Reworking a helical minibinder against ATP synthase subunit delta

The target is ATP synthase subunit delta from Halanaerobium, possibly shown as a single domain of it.

Target sequence: MKNEVASKYSRALFALGKDHENLLELKDSLAEFWQLVLENEDLNQLLFHQRIMPADKKRTLNEIFAEELSDDILHFLFILIDKRREFFLESIIKEFNNLVDDAESILHVKVTSAVELDDSILAKLKEKLNSLLDYNIKIENKIDEEIIAGIVLKIEDYIIDGSLRNGLSSLEQKLKSIPVSKLGVN

Starting binder, the first "current lead": SKEEEVLSKFTEEEMQKLYDLIFASKEDPNKMDEARNLIKKLVAERGYAGFMNPYSIMKMMIILMDRMQ

A model of the two together, with the target as the first chain:
């Protein structure tokens, strides 16, 4: 169930980002900010602690981030703090990311390979996928030595398995399904 | 808030159009962009120059959405 607060606030930020033509910058900055919140206990406490007054939260965030975060993001955070909606920030970011990805035709592809693919190969794969799907492809390469050779692509719920491991498994199942004749013995 | 006072000056027809756009934005995010632009137009027409900054406009959008529950 999507949170109504997250839906409303993400759409407000989306409209701001559309107007300022900076949706991707906002998405990236919010992701970096959220990662800092997860990794830094003092920042987590500053943002979420209910005994800290909104004015103090806003002042301290401004002191820390005035040169690191855009005014768009800082002011959005200030509105959340004034409305006591800080606890919804994670869900707001998730909804906002979905809105931005849809608007930018971004499609995330997880590429699993036996060895690390060099940048040249990843660029060619990205270019081919962009052309075939008419989307802006973002690739995440994961290593799984058990696929032996080839690659596995995961696009949302869709899996395209071009690995050698899968080919061997498929062949094994076909072999097991072959009826075995018995030779008569005297 | 000062943004709530500005919103109180919009006509019932203008407010209903804003609510309709915001409601439609659940299915079409570009409708939220239309709502934002309508607020900017209405603020400008009424000479509320101090509220033309993007963050006052965003506050007004959020106030409207909070009212819609």
């Amino acid at each position: 169930m999507k949170n109504e607060v997250a839906s409303k606030y993400s759409r407000a930020l989306f409209a701001l980002g559309k107007d300022h033509e900076n949706l991707l910058e906002l998405k990236d900055s919010l992701a970096e900010f959220w990662q800092l919140v997860l990794e830094n206990e003092d920042l987590n406490q500053l943002l979420f602690h209910q005994r800290i007054m909104p004015a103090d939260k806003k002042r301290t965030l401004n002191e820390i981030f005035a040169e690191e975060l855009s005014d768009d993001i800082l002011h959005f955070l200030f509105i959340l703090i004034d409305k006591r909606r800080e606890f919804f920030l994670e869900s707001i970011i998730k909804e906002f990311n979905n809105l931005v990805d849809d608007a930018e035709s971004i499609l995330h592809v997880k590429v699993t390979s036996a060895v690390e693919l060099d940048d040249s190969i990843l660029a060619k794969l990205k270019e081919k996928l962009n052309s075939l799907l008419d989307y802006n492809i973002k690739i995440e390469n994961k290593i799984d030595e058990e696929i032996i050779a080839g690659i596995v692509l995961k696009i949302e719920d869709y899996i395209i398995d071009g690995s050698l491991r899968n080919g061997l498994s498929s062949l094994e199942q076909k072999l097991k399904s072959i009826p075995v004749s018995k030779l008569g013995v005297n | 808030s000062k943004e709530e006072e500005v919103l109180s000056k919009f006509t019932e027809e203008e407010m209903q159009k804003l609510y309709d756009l915001i409601f439609a934005s659940k299915e079409d995010p570009n409708k939220m962009d239309e709502a934002r632009n309508l607020i900017k137009k209405l603020v400008a027409e009424r000479g509320y120059a101090g509220f033309m900054n993007p963050y006052s406009i965003m506050k007004m959008m959020i106030i409207l959405m909070d009212r819609m529950q």

Nobody has measured binding here; the structures and the effects described are all computed by a structure prediction model.

Problem: On the binder's helix 3, N37 has no steady contact with the target. Tell me plainly whether N37M helps or harms the binder's predicted binding.

Solution: Neither, really, by prediction; the current lead stays. M37 now rests against the target's D19. An uncharged side chain probably gains little beside an acid, which would fit the flat result.

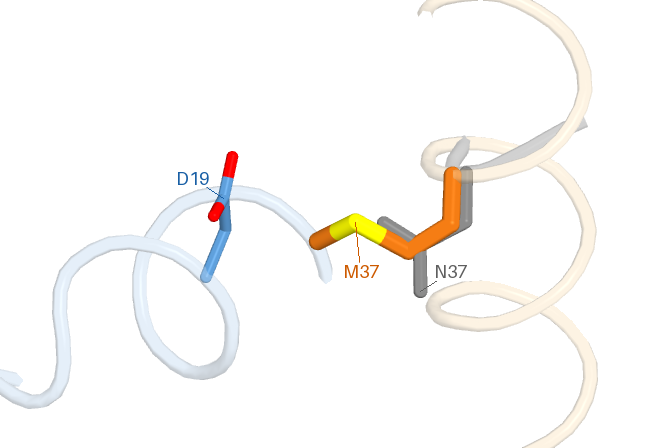
The N37M substitution, with the old side chain in gray, the new one in orange and the target's D19 in blue. Only one of the repeated predictions is pictured each time, with dashes for its possible hydrogen bonds; the discussion ignores those that don't recur across predictions.

Problem: S25 sits on the binder's helix 2. Assess whether the S25A variant is likely to gain or lose affinity for the target.

Solution: Likely to lose affinity, and by a large margin in the model's view; the current lead stays. S25 hydrogen-bonds to the target's R11. Alanine has no hydroxyl with which to do so, which probably matters, though the variant's own interface is predicted too uncertainly to read.

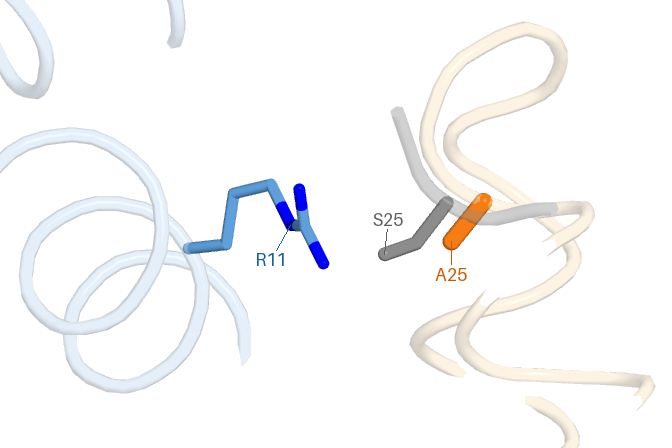
The S25A substitution beside the target's R11.

Problem: One variant combines N37H and K40A on the binder's helix 3 with M65Q on helix 4. Rate it: helps, hurts, or neutral?

Solution: Hurts, the model predicts; the current lead stays. H37 gains a hydrogen bond to the target's D19, but A40 loses the salt bridge K40 made with that same residue. Q65 gives up M65's backbone hydrogen bond to K8 and its contact with A12, while its side chain bonds to K8's backbone. The binder's D33 also ends up near D19, acid facing acid. Losing a positive charge beside D19 may contribute, but the substitutions were not separated.

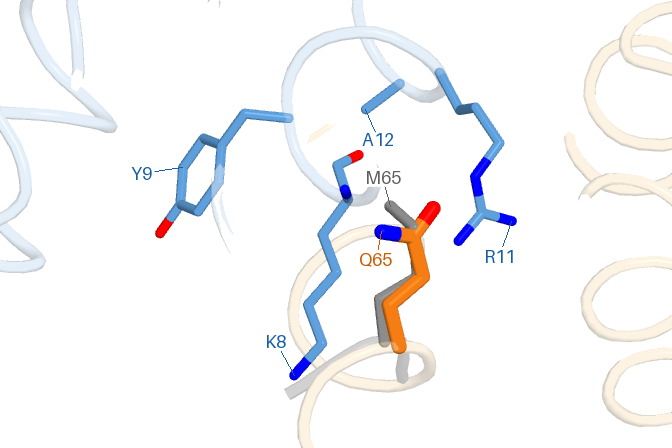
The M65Q substitution, with the target's K8, Y9, R11 and A12.

Problem: The next variant carries N37K on the binder's helix 3, plus P54V and D66Y on helix 4. Could you please describe how it is predicted to fare against the target compared with the current lead?

Solution: It fares much worse, by prediction, and the current lead stays. In that lead, P54 touches the target's H20 and D66 forms salt bridges with K83 and R85, while N37 holds nothing steadily. Tyrosine cannot replace D66's negative charge, a possible factor. With no dependable placement for the variant, the blame cannot be divided.

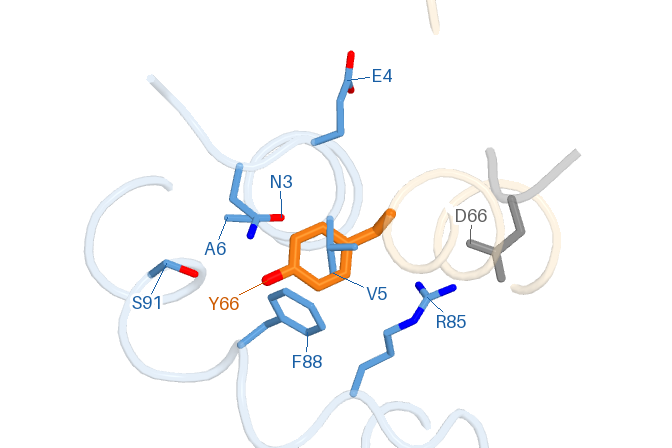
The D66Y substitution, laid onto the earlier design's pose, with the target's N3, E4, V5, A6, R85, F88 and S91.

Problem: Two methionines become tryptophan, M32W on the binder's helix 3 and M65W on helix 4, alongside Q69E in the tail. Tell me plainly whether this helps or harms the binder's predicted binding.

Solution: Harms, and severely, according to the model; the current lead stays. M32 lies against the target's R11 and A15. M65 lies against K8 and A12, and its backbone bonds to K8. Q69 only grazes K8. Tryptophan is much bulkier than methionine and may not fit, but the model offers no trustworthy pose to confirm this, and any of the three could be at fault.

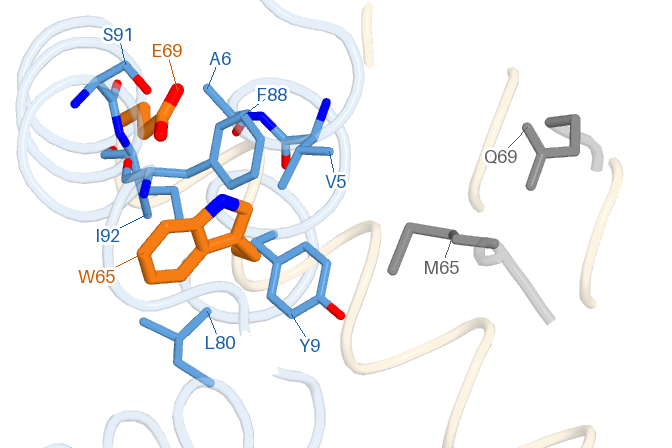
The M65W and Q69E substitutions, laid onto the earlier design's pose, with the target's V5, A6, Y9, L80, F88, S91 and I92.

Problem: Three neighbors on the binder's helix 4 change together: Y55H, K59E and I62V. Assess whether the variant is likely to gain or lose affinity for the target.

Solution: Likely to lose affinity, the model suggests; the current lead stays. Y55 touches the target's D71, D72 and H75 and hydrogen-bonds to D72; H55 keeps only H75. E59 makes just slight contact with I79 and K83, where K59 lay against I79. V62 keeps Y9 and I79, trades A12 for K83, and M61 picks up A12. The lost hold on D72 is a plausible cause, though not an isolated one.

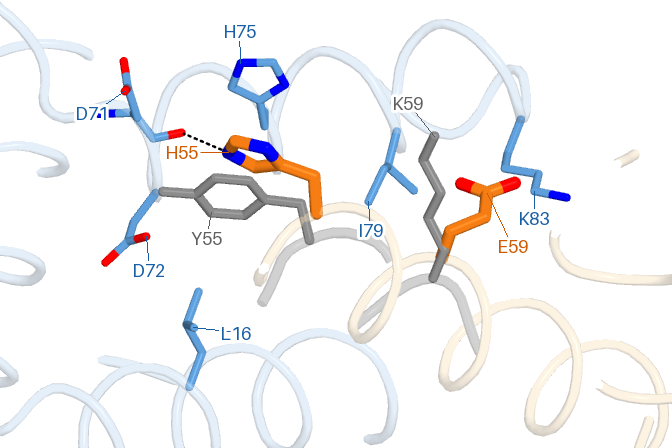
The Y55H and K59E substitutions, with the target's L16, D71, D72, H75, I79 and K83.

Problem: Y55, on the binder's helix 4, now changes alone. Rate Y55R: helps, hurts, or neutral?

Solution: Hurts, with a large predicted loss; the current lead stays. Y55 reaches the target's D71, D72 and H75, with hydrogen bonds to D72. Arginine's positive charge might seem suited to those acids, yet it lacks tyrosine's aromatic ring, which may count for more here. The variant's contacts cannot be read reliably.

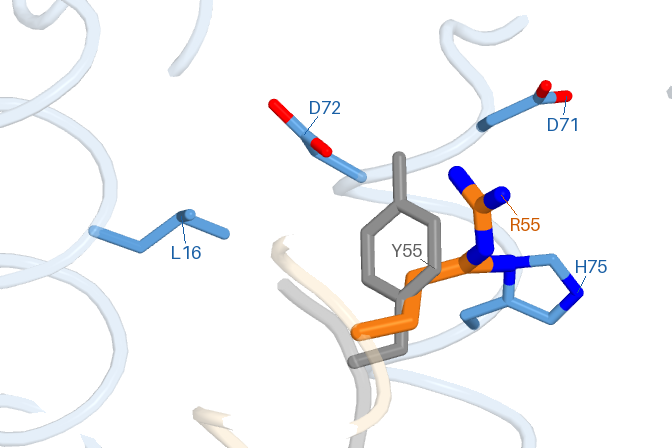
The Y55R substitution, with the target's L16, D71, D72 and H75.

Problem: K2 lies on the binder's helix 1, away from the target. Could you please describe how the K2I variant is predicted to fare compared with the current lead?

Solution: It fares better, by prediction, and K2I is carried forward into a new current lead. Neither K2 nor I2 steadily touches the target. Elsewhere, R36 gains packing against D19 while M65 loses its backbone bond to K8. These mixed shifts do not explain the gain.

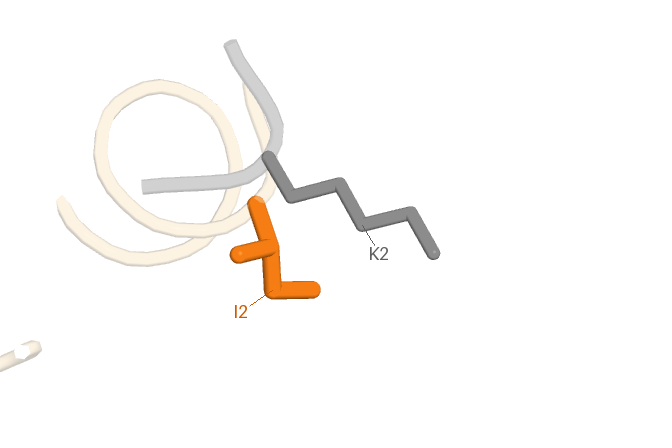
The K2I substitution, with no target residue close enough to be drawn.

Problem: With I2 in place, Y55 on the binder's helix 4 changes again. Tell me plainly whether Y55I helps or harms the binder's predicted binding.

Solution: Harms, and heavily, in the model's estimate; the current lead stays. Y55 here touches the target's L16, D71, D72 and H75 and hydrogen-bonds to D72. Isoleucine is greasy but has neither an aromatic ring nor a polar group to bond with D72, a likely handicap. No firm pose emerges for the variant.

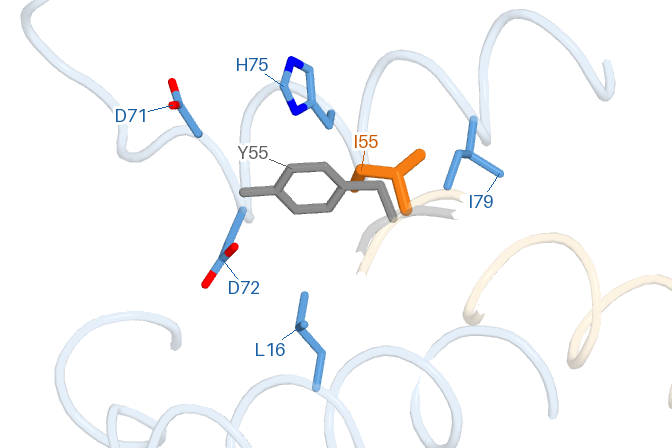
The Y55I substitution, with the target's L16, D71, D72, H75 and I79.

Problem: N37M returns on the binder's helix 3, now joined by P54S and M61Q on helix 4. Assess whether the variant is likely to gain or lose affinity for the target.

Solution: Likely to lose affinity, and a lot of it, by prediction; the current lead stays. N37 only brushes the target's D19, P54 touches H20, and M61 touches A15. Since N37M alone was neutral in the starting design, suspicion shifts toward the other two, perhaps the polar glutamine replacing a greasy methionine. The uncertain pose leaves that open.

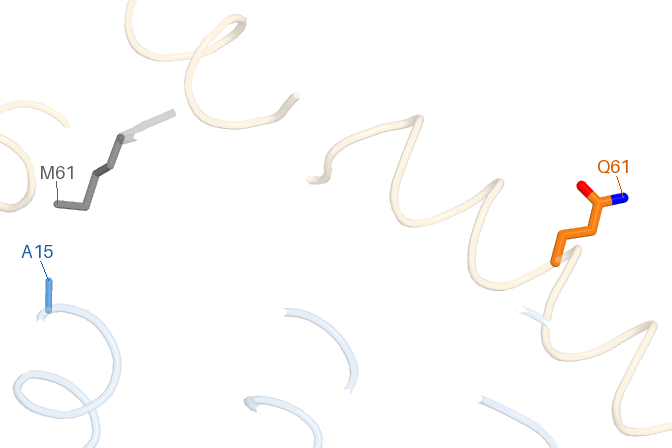
The M61Q substitution, laid onto the earlier design's pose, with the target's A15.

Problem: This variant pairs F23Y on the binder's helix 2 with N30D and D33F on helix 3. Rate it: helps, hurts, or neutral?

Solution: Helps, the model predicts, and all three substitutions are carried forward into a new current lead. D30 forms a salt bridge with the target's K18, where N30 made only slight contact. F33 touches A15, K18 and D19; D33 touched K18 alone. Y23, like F23, has no steady contact. Y55 also shifts, leaving L16, D71 and D72 for F78 and I79, and M65 regains its backbone bond to K8. Greasy contact from F33 may help, but credit cannot be assigned within the set.

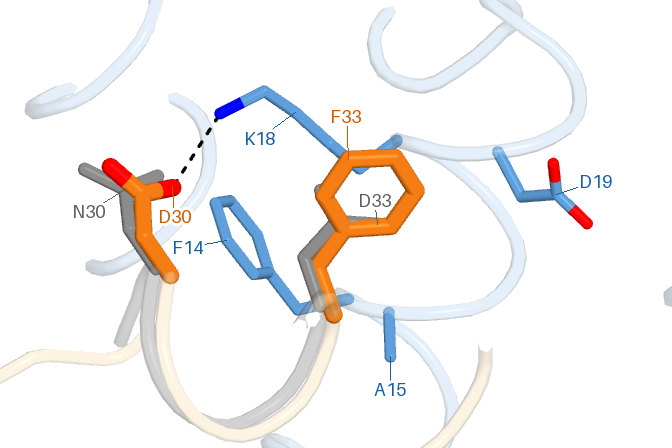
The D33F and N30D substitutions, with the target's F14, A15, K18 and D19.

Problem: From this newer lead, R36K on the binder's helix 3 is combined with Y55F and K59H on helix 4. Could you please describe how the variant is predicted to fare against the target compared with the current lead?

Solution: It fares far worse, by prediction, and the current lead stays. K36 keeps the salt bridge with the target's D19 but loses L16. F55 keeps H75 and swaps F78 and I79 for D71. H59 only grazes I79 and K83, and F33 lets go of A15. The greasy contact looks thinner overall, a possible reason, but no single substitution can be blamed.

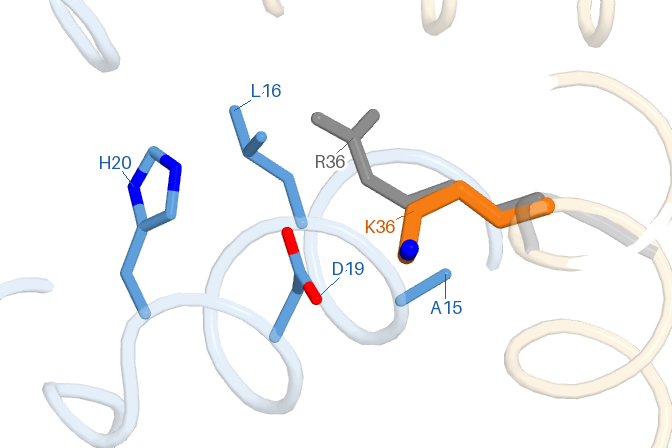
The R36K substitution, with the target's A15, L16, D19 and H20.

Problem: D30 on the binder's helix 3 reverts to the starting residue. Tell me plainly whether D30N helps or harms the binder's predicted binding.

Solution: Neither, really, in the model's view; the current lead stays, with D30. The salt bridge to the target's K18 becomes a hydrogen bond to the same residue. A polar partner for K18 may be enough, with the full charge adding little.

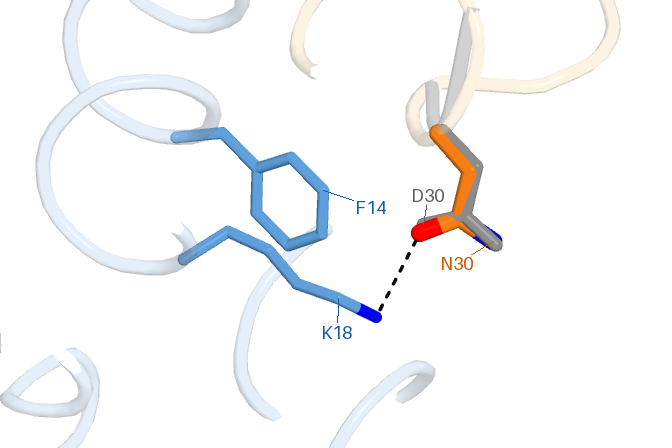
The D30N substitution, with the target's F14 and K18.

Problem: Y55 on the binder's helix 4 is tested alone in the newer lead. Assess whether the Y55E variant is likely to gain or lose affinity for the target.

Solution: Likely neither; predicted affinity probably holds, and the current lead stays. E55 keeps the target's H75 but drops F78 and I79. In this lead Y55 no longer bonds to D72, so there may be less to lose than when arginine and isoleucine were tried.

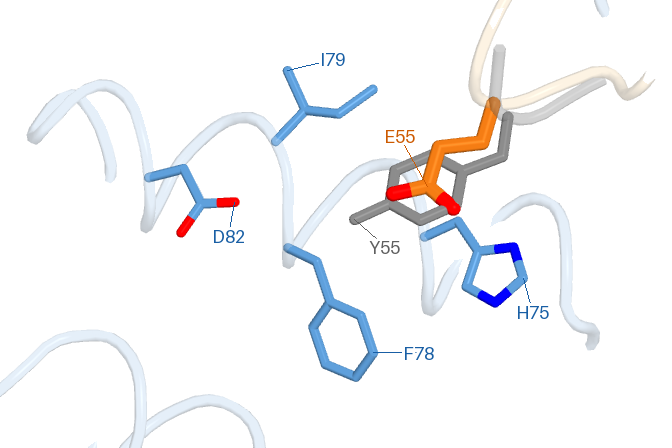
The Y55E substitution, with the target's H75, F78, I79 and D82.

Problem: I22 sits on the binder's helix 2. Rate I22F: helps, hurts, or neutral?

Solution: Neutral, by prediction; the current lead stays. Residue 22 holds the target's R11 through its backbone, and that bond survives. Because the side chain is not the part making it, a larger greasy one probably changes little.

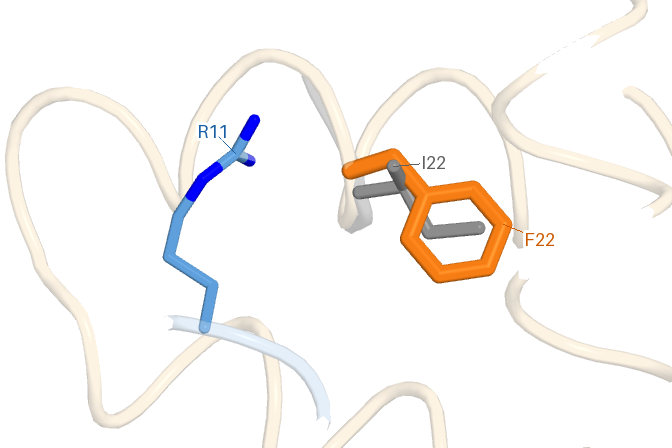
The I22F substitution beside the target's R11.

Problem: D30M on the binder's helix 3, Y55Q on helix 4 and Q69R in the tail come together. Could you please describe how the variant is predicted to fare against the target compared with the current lead?

Solution: It fares far worse, by prediction, and the current lead stays. M30 touches the target's F14 and K18 but loses the salt bridge to K18. Q55 keeps only H75. R69 gains a salt bridge with E4 yet sits near K8, positive beside positive. That repulsion may hurt, but the contacts do not settle which change costs most.

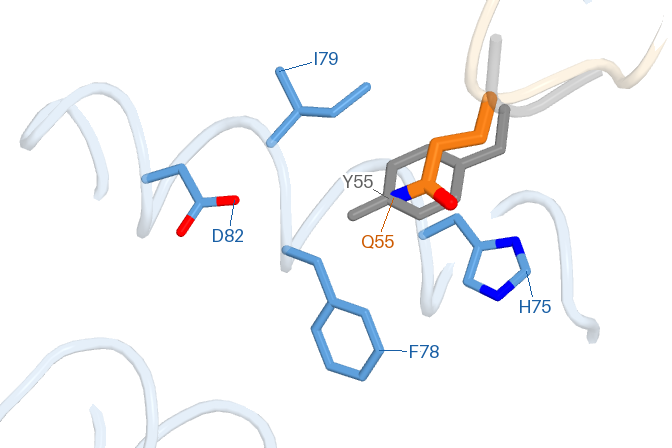
The Y55Q substitution, with the target's H75, F78, I79 and D82.

Problem: D30W and M32L on the binder's helix 3 join M65L on helix 4. Tell me plainly whether this helps or harms the binder's predicted binding.

Solution: Harms, and by a wide margin, the model predicts; the current lead stays. W30 reaches the target's H20, L23 and A103 but gives up the salt bridge to K18. L32 keeps R11 and A15 and adds F14; L65 adds R11 but loses the backbone bond to K8. Meanwhile R36 and K40 both lose their salt bridges with D19. Those lost charge pairs plausibly outweigh the new greasy contact, though the substitutions are not separated.

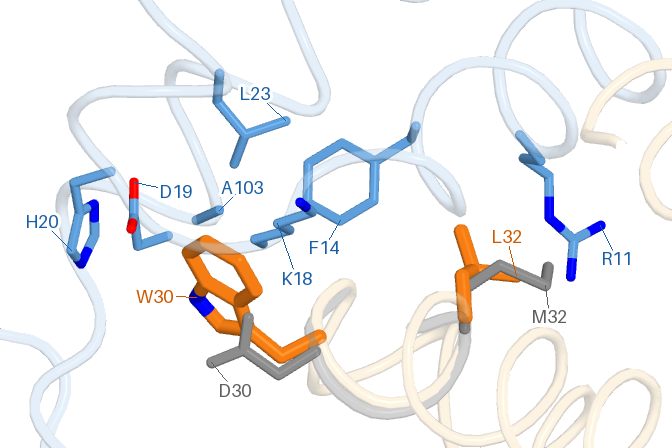
The D30W and M32L substitutions, with the old binder laid onto the new pose and the target's R11, F14, K18, D19, H20, L23 and A103.

The overall best is therefore the lead carrying K2I, F23Y, N30D and D33F, predicted to be far better than the starting design.

Final binder sequence: SIEEEVLSKFTEEEMQKLYDLIYASKEDPDKMFEARNLIKKLVAERGYAGFMNPYSIMKMMIILMDRMQ

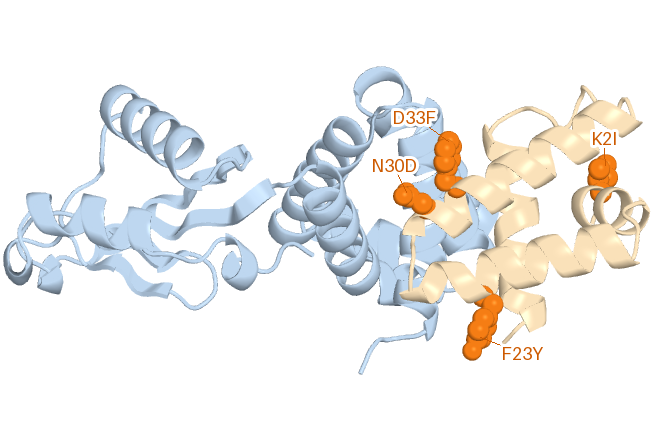
The whole final complex, with the target in pale blue, the binder in pale orange and the side chains that differ from the start as orange spheres.

What does this target want from a binder? On helix 2, the predictions favor a small hydroxyl side chain at position 25 to bond with the target's R11; S25A is the clearest single loss there. Position 22 tolerates isoleucine or phenylalanine while its backbone holds R11.

On helix 3, they favor positive side chains at 36 and 40 facing D19, and a polar or acidic one at 30 facing K18. Phenylalanine at 33 belongs to a winning set but was never tested alone. Methionine at 32 suits the patch around R11 and A15; the variants that changed it did badly, always in company.

On helix 4, greasy residues at 58, 61, 62 and 65 line A12 and its neighbors, with an acid at 66 for K83 and R85. Position 55 depends on context: arginine and isoleucine fared badly in earlier leads, while glutamate was tolerated in the last.

The predictions advise against removing the S25 hydroxyl and, less certainly, against stripping positive charge from around D19, placing like charges together, or forcing in bulky tryptophans. K2I is a reminder that a predicted gain can come from a residue that never touches the target, for reasons the contacts do not reveal.